A binder at this site on a 2Fe-2S ferredoxin-type domain-containing protein faced two chemical tasks: covering nonpolar side chains spread over loops and strands, and finding partners for the backbone groups and charges that would lose their water in the process. All structures and binding outcomes described here were computed, and none was measured.

Target sequence: MSIYRLRFRLNGADQDLRVPAERLLSDLLRDDLGLTGTKIGCGVGVCGACTVLVDDVPVTSCLLLAAQAEGRSIRTIEGIADGDRLTALQRAFITEGGFQCGICTPGQIVSATALLERSAHPAEGEIRDWMKGNLCRCTGYYGILRAVRAAAEASA

Starting design, a helical minibinder of 94 residues: DSEERIQLYYYFRKIIQYHLLEKLGILSDEETNRKVNKIYDGKLKDVVKEFFKNALESVLKRIEKVRENFKKLGMSRDEMIEAMFVQVDRIFDQ

Modelled complex:
Amino acid sequence: MSIYRLRFRLNGADQDLRVPAERLLSDLLRDDLGLTGTKIGCGVGVCGACTVLVDDVPVTSCLLLAAQAEGRSIRTIEGIADGDRLTALQRAFITEGGFQCGICTPGQIVSATALLERSAHPAEGEIRDWMKGNLCRCTGYYGILRAVRAAAEASA
Amino acid sequence: DSEERIQLYYYFRKIIQYHLLEKLGILSDEETNRKVNKIYDGKLKDVVKEFFKNALESVLKRIEKVRENFKKLGMSRDEMIEAMFVQVDRIFDQ
Repeated sequence: MSIYRLRFRLNGADQDLRVPAERLLSDLLRDDLGLTGTKIGCGVGVCGACTVLVDDVPVTSCLLLAAQAEGRSIRTIEGIADGDRLTALQRAFITEGGFQCGICTPGQIVSATALLERSAHPAEGEIRDWMKGNLCRCTGYYGILRAVRAAAEASA
Repeated sequence: DSEERIQLYYYFRKIIQYHLLEKLGILSDEETNRKVNKIYDGKLKDVVKEFFKNALESVLKRIEKVRENFKKLGMSRDEMIEAMFVQVDRIFDQ
């Protein structure tokens, strides 16, 4: 069993860990670090429930090896909130009915955060196309689209 | 080298996606093997090949149950395929 010394930044804090070389990032986050806001839906890189930001890019953590985070900056749903303040996006998910269950919503918030950091006022088609990478049957796409648009408008 | 690490994630993911497409009946076994071998033979150094093989073991076992699991989640084949491509596009359209 190979052990890898992994050094990376997680939600703004430096990490220096020893992990099995084959450890998947989602398992590191949930089981080794207790960050259970990262959900595992399908486990095979389809549904997007496990989405985290790797250097600001939305990535399905169930398919990323923990060792691939070396030298990178990871943000999980726990790090999207700024202290005890909700972001405009998290508030919009609450108010627009984009929130129904705990499995798909964290990955959707993380993915939408990346979209809004790239494009302050994305067109509705851009939101729809981007969010297709995060499947949801709990909330429905209309609530998700409303939440992302409301967050974008609140930033104006 | 962050560009090289992103390329390795892309290839790791593409191998898994080809196996998923085979399980979903979209690629034949022969097409899957050809596409996977093209990555192994054309894109990966030998030491990376062994690392990918060892790291993929548990993920590939999950693929065996993918159709049943996705049926329980109410996901169509087309939705699954589209989600996979969007996830790749989000990485490389940065």

Each candidate was built on the current lead, the best design so far, and compared with it. Residues belong to the binder unless assigned to the target.

With F51W+Q87N, predicted binding was much stronger than for the starting design. In helix 3, F51 had touched target L65, whereas the larger indole also reached target Y4, A21 and A67. In helix 4, N87 kept glutamine's hydrogen bonds to the backbone of target V46 and G133. Broader nonpolar burial was a plausible cause, although this pair did not separate the edits. Both were carried forward.

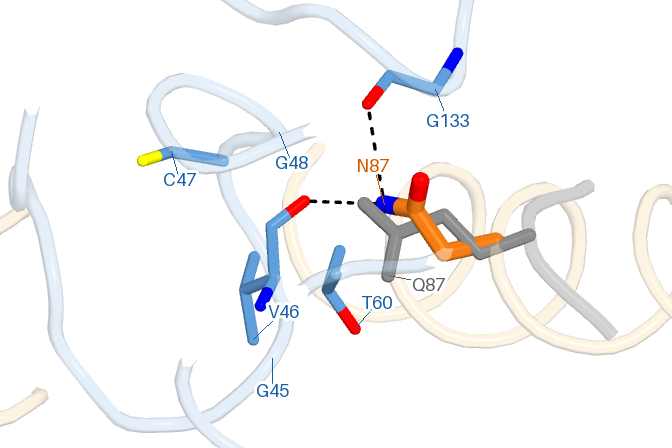
Q87N near target V46, T60 and G133, with the old side chain gray, the new one orange and target residues blue. Only one of the repeated predictions is pictured each time, with dashes for its possible hydrogen bonds; the text counts only contacts that most of the models share.

L73Q greatly reduced predicted binding. Leucine and glutamine alike only grazed target R137 from helix 3. Elsewhere, R90 lost its hydrogen bond to target N134, but the local contacts did not explain the penalty.

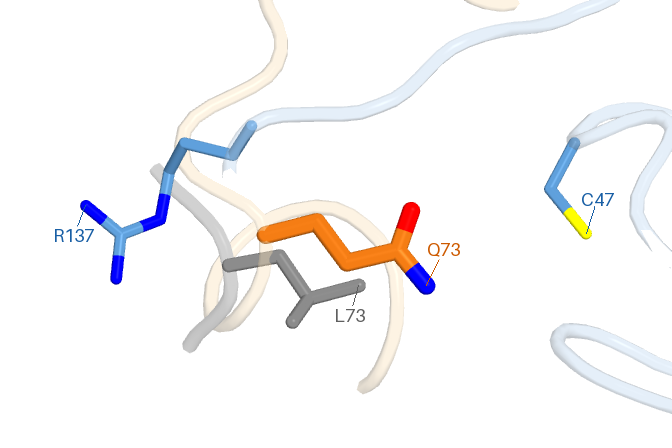
L73Q beside target C47 and R137.

R62K+V86A was expected to reduce affinity sharply. In helix 3, R62 had hydrogen-bonded to the backbone of target G43 and lain against target G43 and V44; lysine, lacking the broad guanidinium group, kept only the packing against that glycine. In helix 4, alanine scarcely reached target K132 and G133, which valine had covered. Either loss could have mattered.

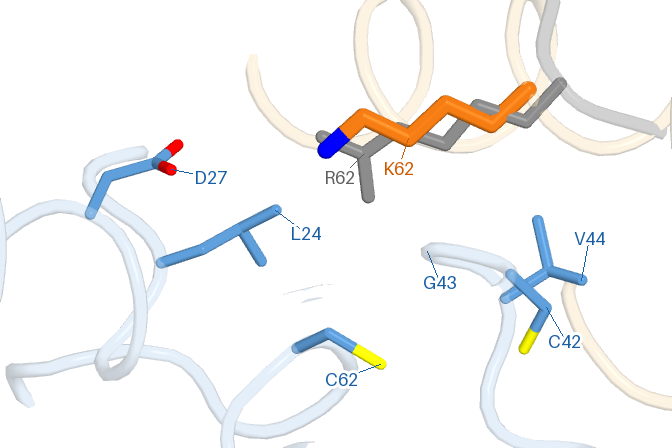
R62K with target D27, G43 and V44.

For V66S+R90L, predicted binding was far weaker. V66 in helix 3 had only brushed target V44, while R90 in helix 4 had hydrogen-bonded to target N134 and the backbone of target W130. A leucine side chain cannot donate such bonds, but the complex could not be modelled reliably, leaving the cause uncertain.

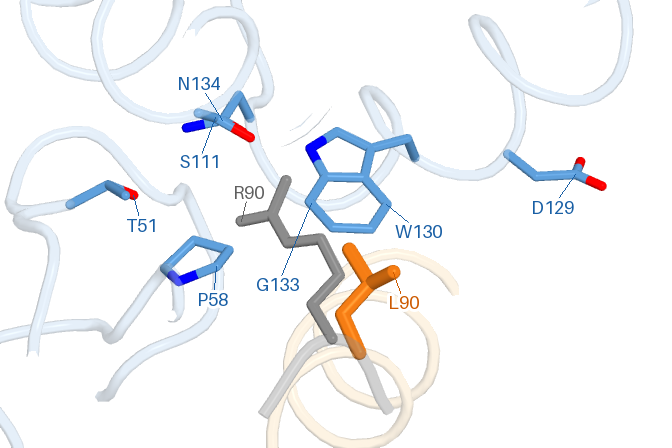
R90L among target P58, W130, G133 and N134.

L20A made predicted binding much weaker. Leucine in helix 1 had rested on target V44, which alanine hardly reached. The hydrogen bonds from R13 to target T60 and from R62 to the backbone of target G43 also disappeared, suggesting that leucine helped seat the surrounding interface.

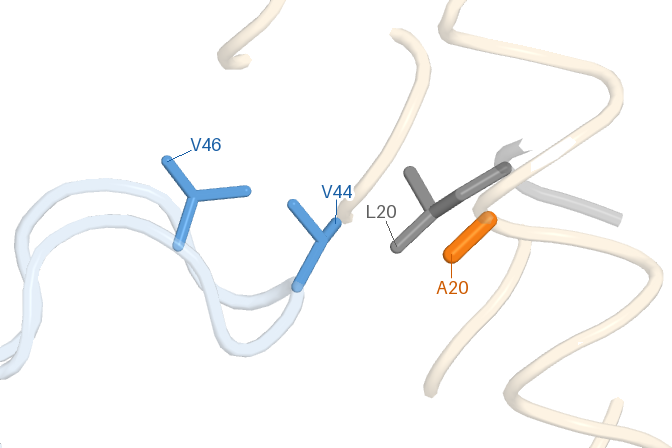
L20A facing target V44 and V46.

Predicted binding fell steeply with R5V+F12R. In helix 1, R5 had lain against target E70, near the like charge of target R72, and F12 had covered target L63. Placing a charge on that leucine may have outweighed any relief from repulsion, though no dependable model showed the new contacts.

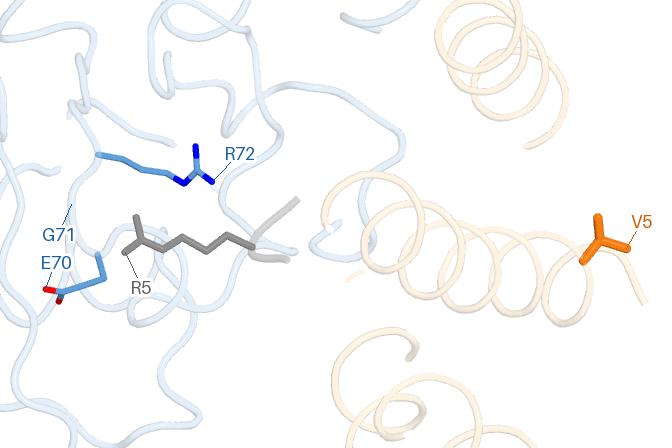
R5V, laid onto the earlier design's pose, near target E70, G71 and R72.

A83F+V86A was expected to reduce affinity greatly. A83 in helix 4 had fitted against target V46 and L135, where a phenyl ring might have been too large, and trimming V86 would have removed cover from target K132 and G133. The binder's placement was too uncertain to confirm either idea.

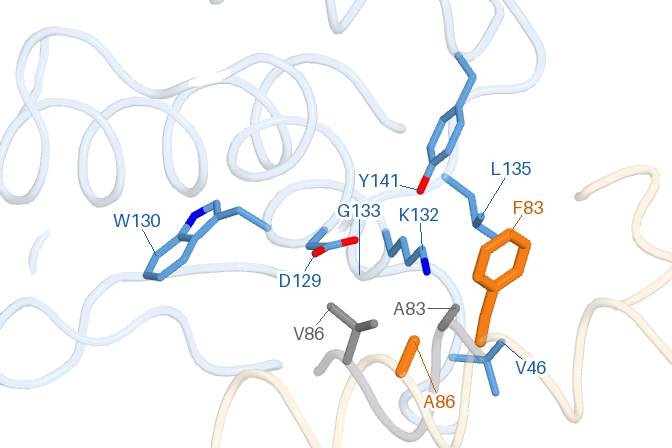
A83F+V86A with target V46, K132, G133 and L135.

N87I+D93W left predicted binding much reduced. Isoleucine could not replace the amide's hydrogen bonds to the backbone of target V46 and G133, while D93, in the terminal loop, had held no consistent contact. Loss of the amide was a reasonable suspect, but without a trustworthy structure the tryptophan could not be excluded.

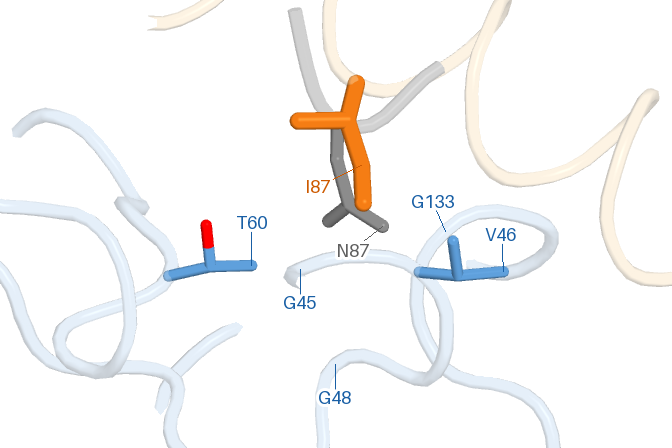
N87I near target V46, T60 and G133.

With I16V, predicted binding was improved. Both branched side chains met target L63 from helix 1. Meanwhile, F12 gained contact with target L65, and Q7 formed a backbone hydrogen bond with target Q68. Removing one carbon may have let the helix settle more favorably, and V16 joined the current lead.

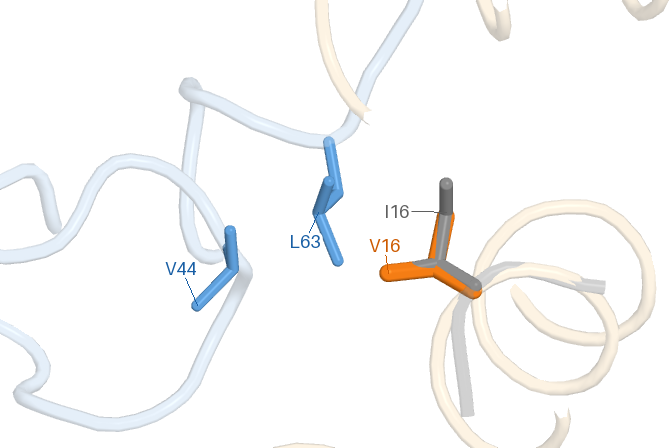
I16V beside target V44 and L63.

V66S+G74D gave far weaker predicted binding. Serine gave up valine's marginal contact with target V44. In the loop after helix 3, G74 had made a backbone hydrogen bond with target R137, whereas aspartate merely leaned against it, forming no salt bridge. The loop may have needed glycine's flexibility, or the helix valine's nonpolar bulk.

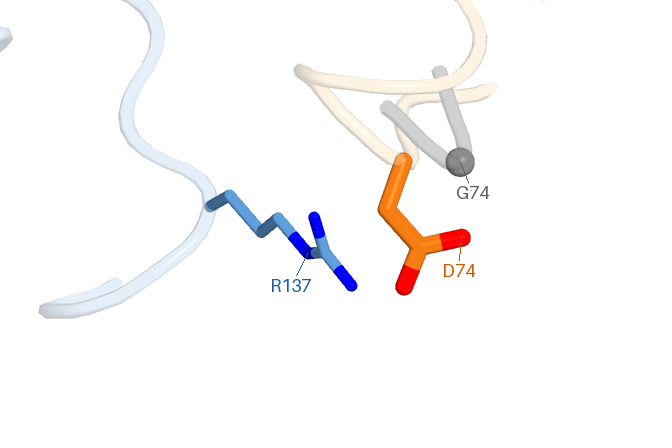
G74D next to target R137.

F12L reduced predicted binding. The ring had spanned target L63 and L65, while leucine only skimmed the former, and A55 also lost touch with target L65. Nonpolar character alone apparently did not replace the ring's reach.

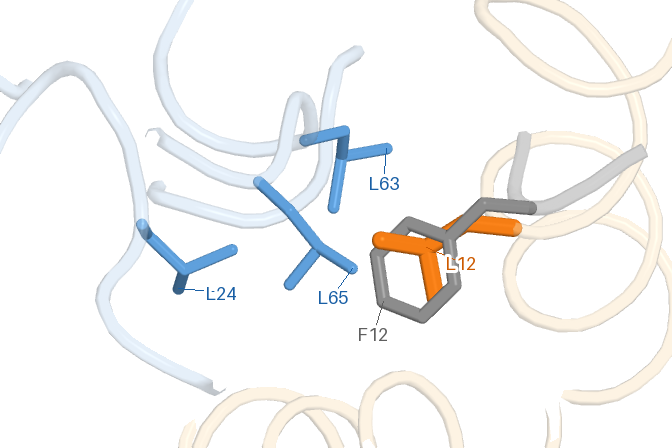
F12L with target L24, L63 and L65.

For L8P+W51Q, a large drop in affinity was expected. L8 had packed against target Q68 and made a backbone hydrogen bond with it; proline did neither and could have distorted helix 1. Glutamine reduced the indole's coverage of target Y4, A21 and A67 to a faint touch on the alanine. The two effects could not be separated.

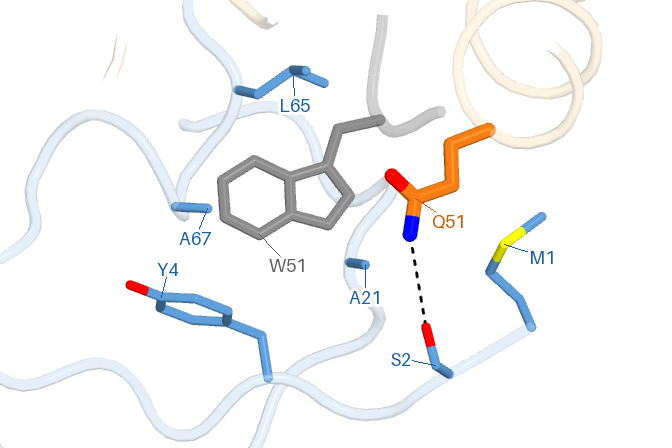
W51Q near target Y4, A21, L65 and A67.

W51F, which restored the starting residue, made predicted binding much weaker. Phenylalanine retained target A21 but not target Y4 or A67, and helix 1 lost contacts too. This single edit showed that tryptophan mattered in its own right, probably because its fused rings spanned the patch.

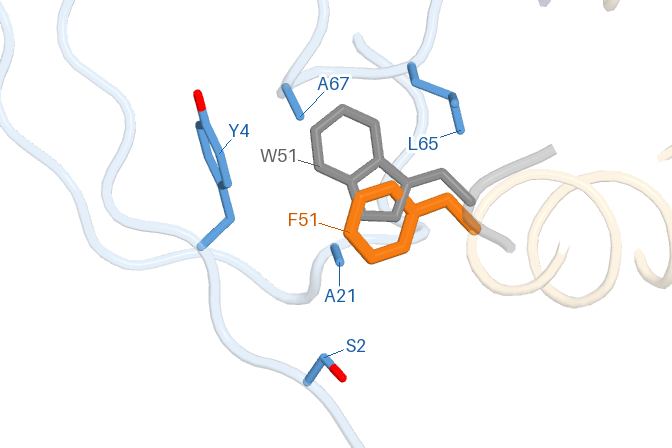
W51F facing target Y4, A21, L65 and A67.

S58Y+L73Q was expected to enhance affinity. In helix 3, tyrosine lay against target L24, which serine had hardly reached, while position 73 remained at the fringe of target R137. Since L73Q alone had been unfavorable in an earlier lead, the new ring was the likelier source of the gain, although it was never tested alone. Both edits entered the current lead.

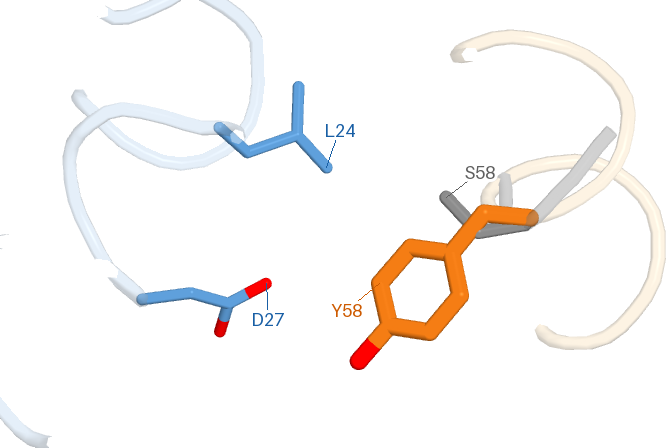
S58Y beside target L24 and D27.

Predicted binding was weaker with V86I. Isoleucine met target K132 and G133 just as valine had, while L20 lost contact with target V44. The extra carbon found no new partner and may have shifted the binder.

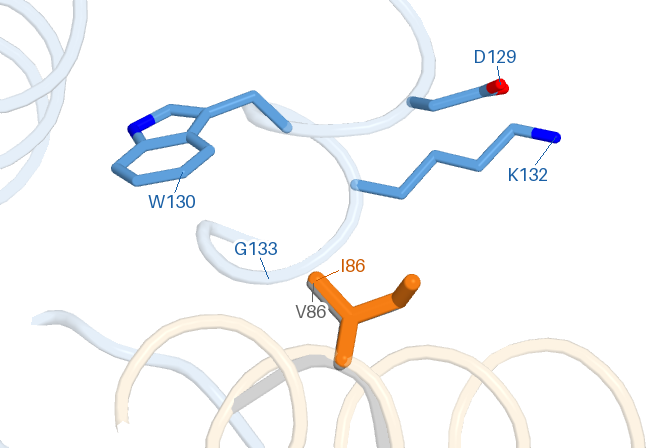
V86I near target W130, K132 and G133.

I91Y sharply reduced predicted binding. Isoleucine in helix 4 had bridged target strand residues V57 and V59, but tyrosine kept only the latter. The salt bridge from E4 to target R72 and the backbone hydrogen bond between Q7 and target Q68 also vanished, suggesting that the ring fitted poorly and disturbed helix 1.

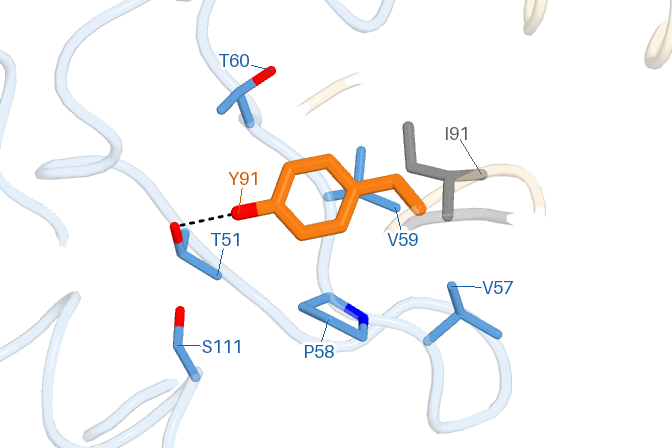
I91Y with target V57, P58 and V59.

With I91Q, predicted binding was also far weaker. Glutamine likewise kept target V59 but lost target V57, and the same E4 and Q7 interactions disappeared. Taken with tyrosine, this pointed to a preference for a compact, branched hydrocarbon against the two valines.

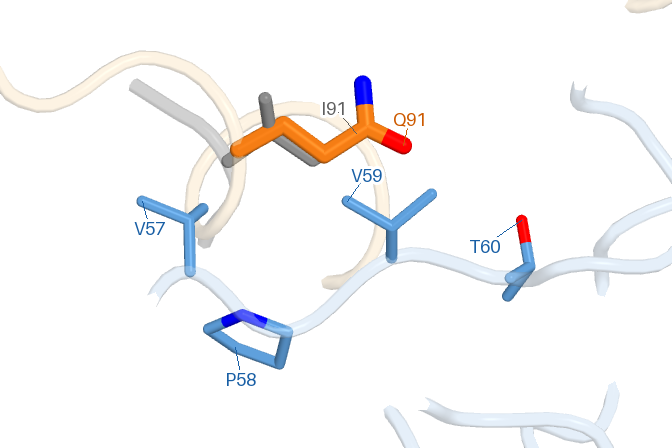
I91Q alongside target V57, P58 and V59.

W51L+E79L was expected to reduce affinity greatly. L51 held target A21 but lost target Y4 and A67. In helix 4, L79 exchanged glutamate's salt bridge with target R137 for a glancing contact with target L135. The outcome agreed with the other replacements of W51, but the cost of losing the charge was not isolated.

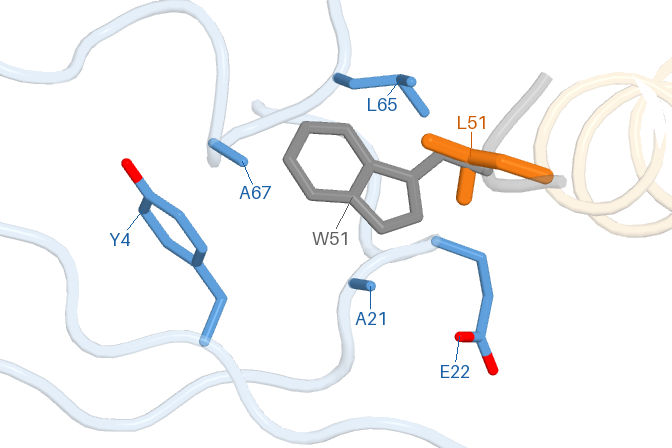
W51L among target Y4, A21, L65 and A67.

The best design overall carried I16V+F51W+S58Y+L73Q+Q87N. Its interface was modelled with confidence, and its predicted binding was much stronger than that of the starting design.

Final sequence: DSEERIQLYYYFRKIVQYHLLEKLGILSDEETNRKVNKIYDGKLKDVVKEWFKNALEYVLKRIEKVRENFKKQGMSRDEMIEAMFVNVDRIFDQ

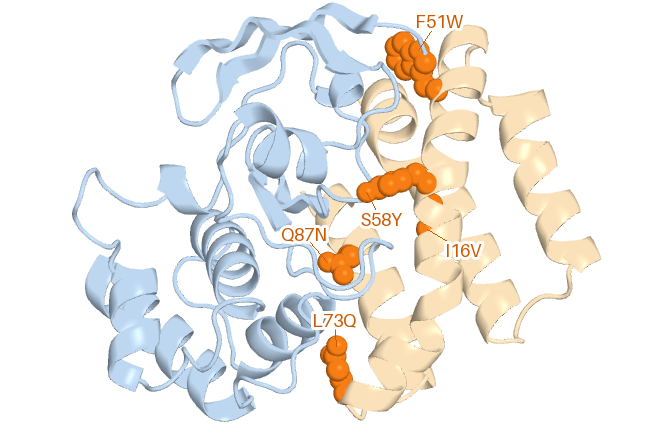
The final complex, with the target pale blue, the binder pale orange and side chains that differ from the start as orange spheres.

The predictions favored nonpolar side chains sized to each patch of the target. Aromatic rings suited position 51 (tryptophan over target Y4, A21 and A67), position 12 (phenylalanine over target L63 and L65) and probably position 58 (tyrosine on target L24). Branched aliphatic residues suited other sites: V16 on target L63, L20 on target V44, V86 on target K132 and G133, and I91 across target V57 and V59.

Around these, the favored models paired the target's backbone with hydrogen-bond donors at R13, R62, N87 and R90, kept A83 and G74 small, and set E79 against target R137, although no single edit tested those roles. The predictions argued against shrinking positions 12, 20 or 51, enlarging position 86, or placing a polar or aromatic group at position 91. They also cautioned against treating a peripheral position such as 73 as free to change.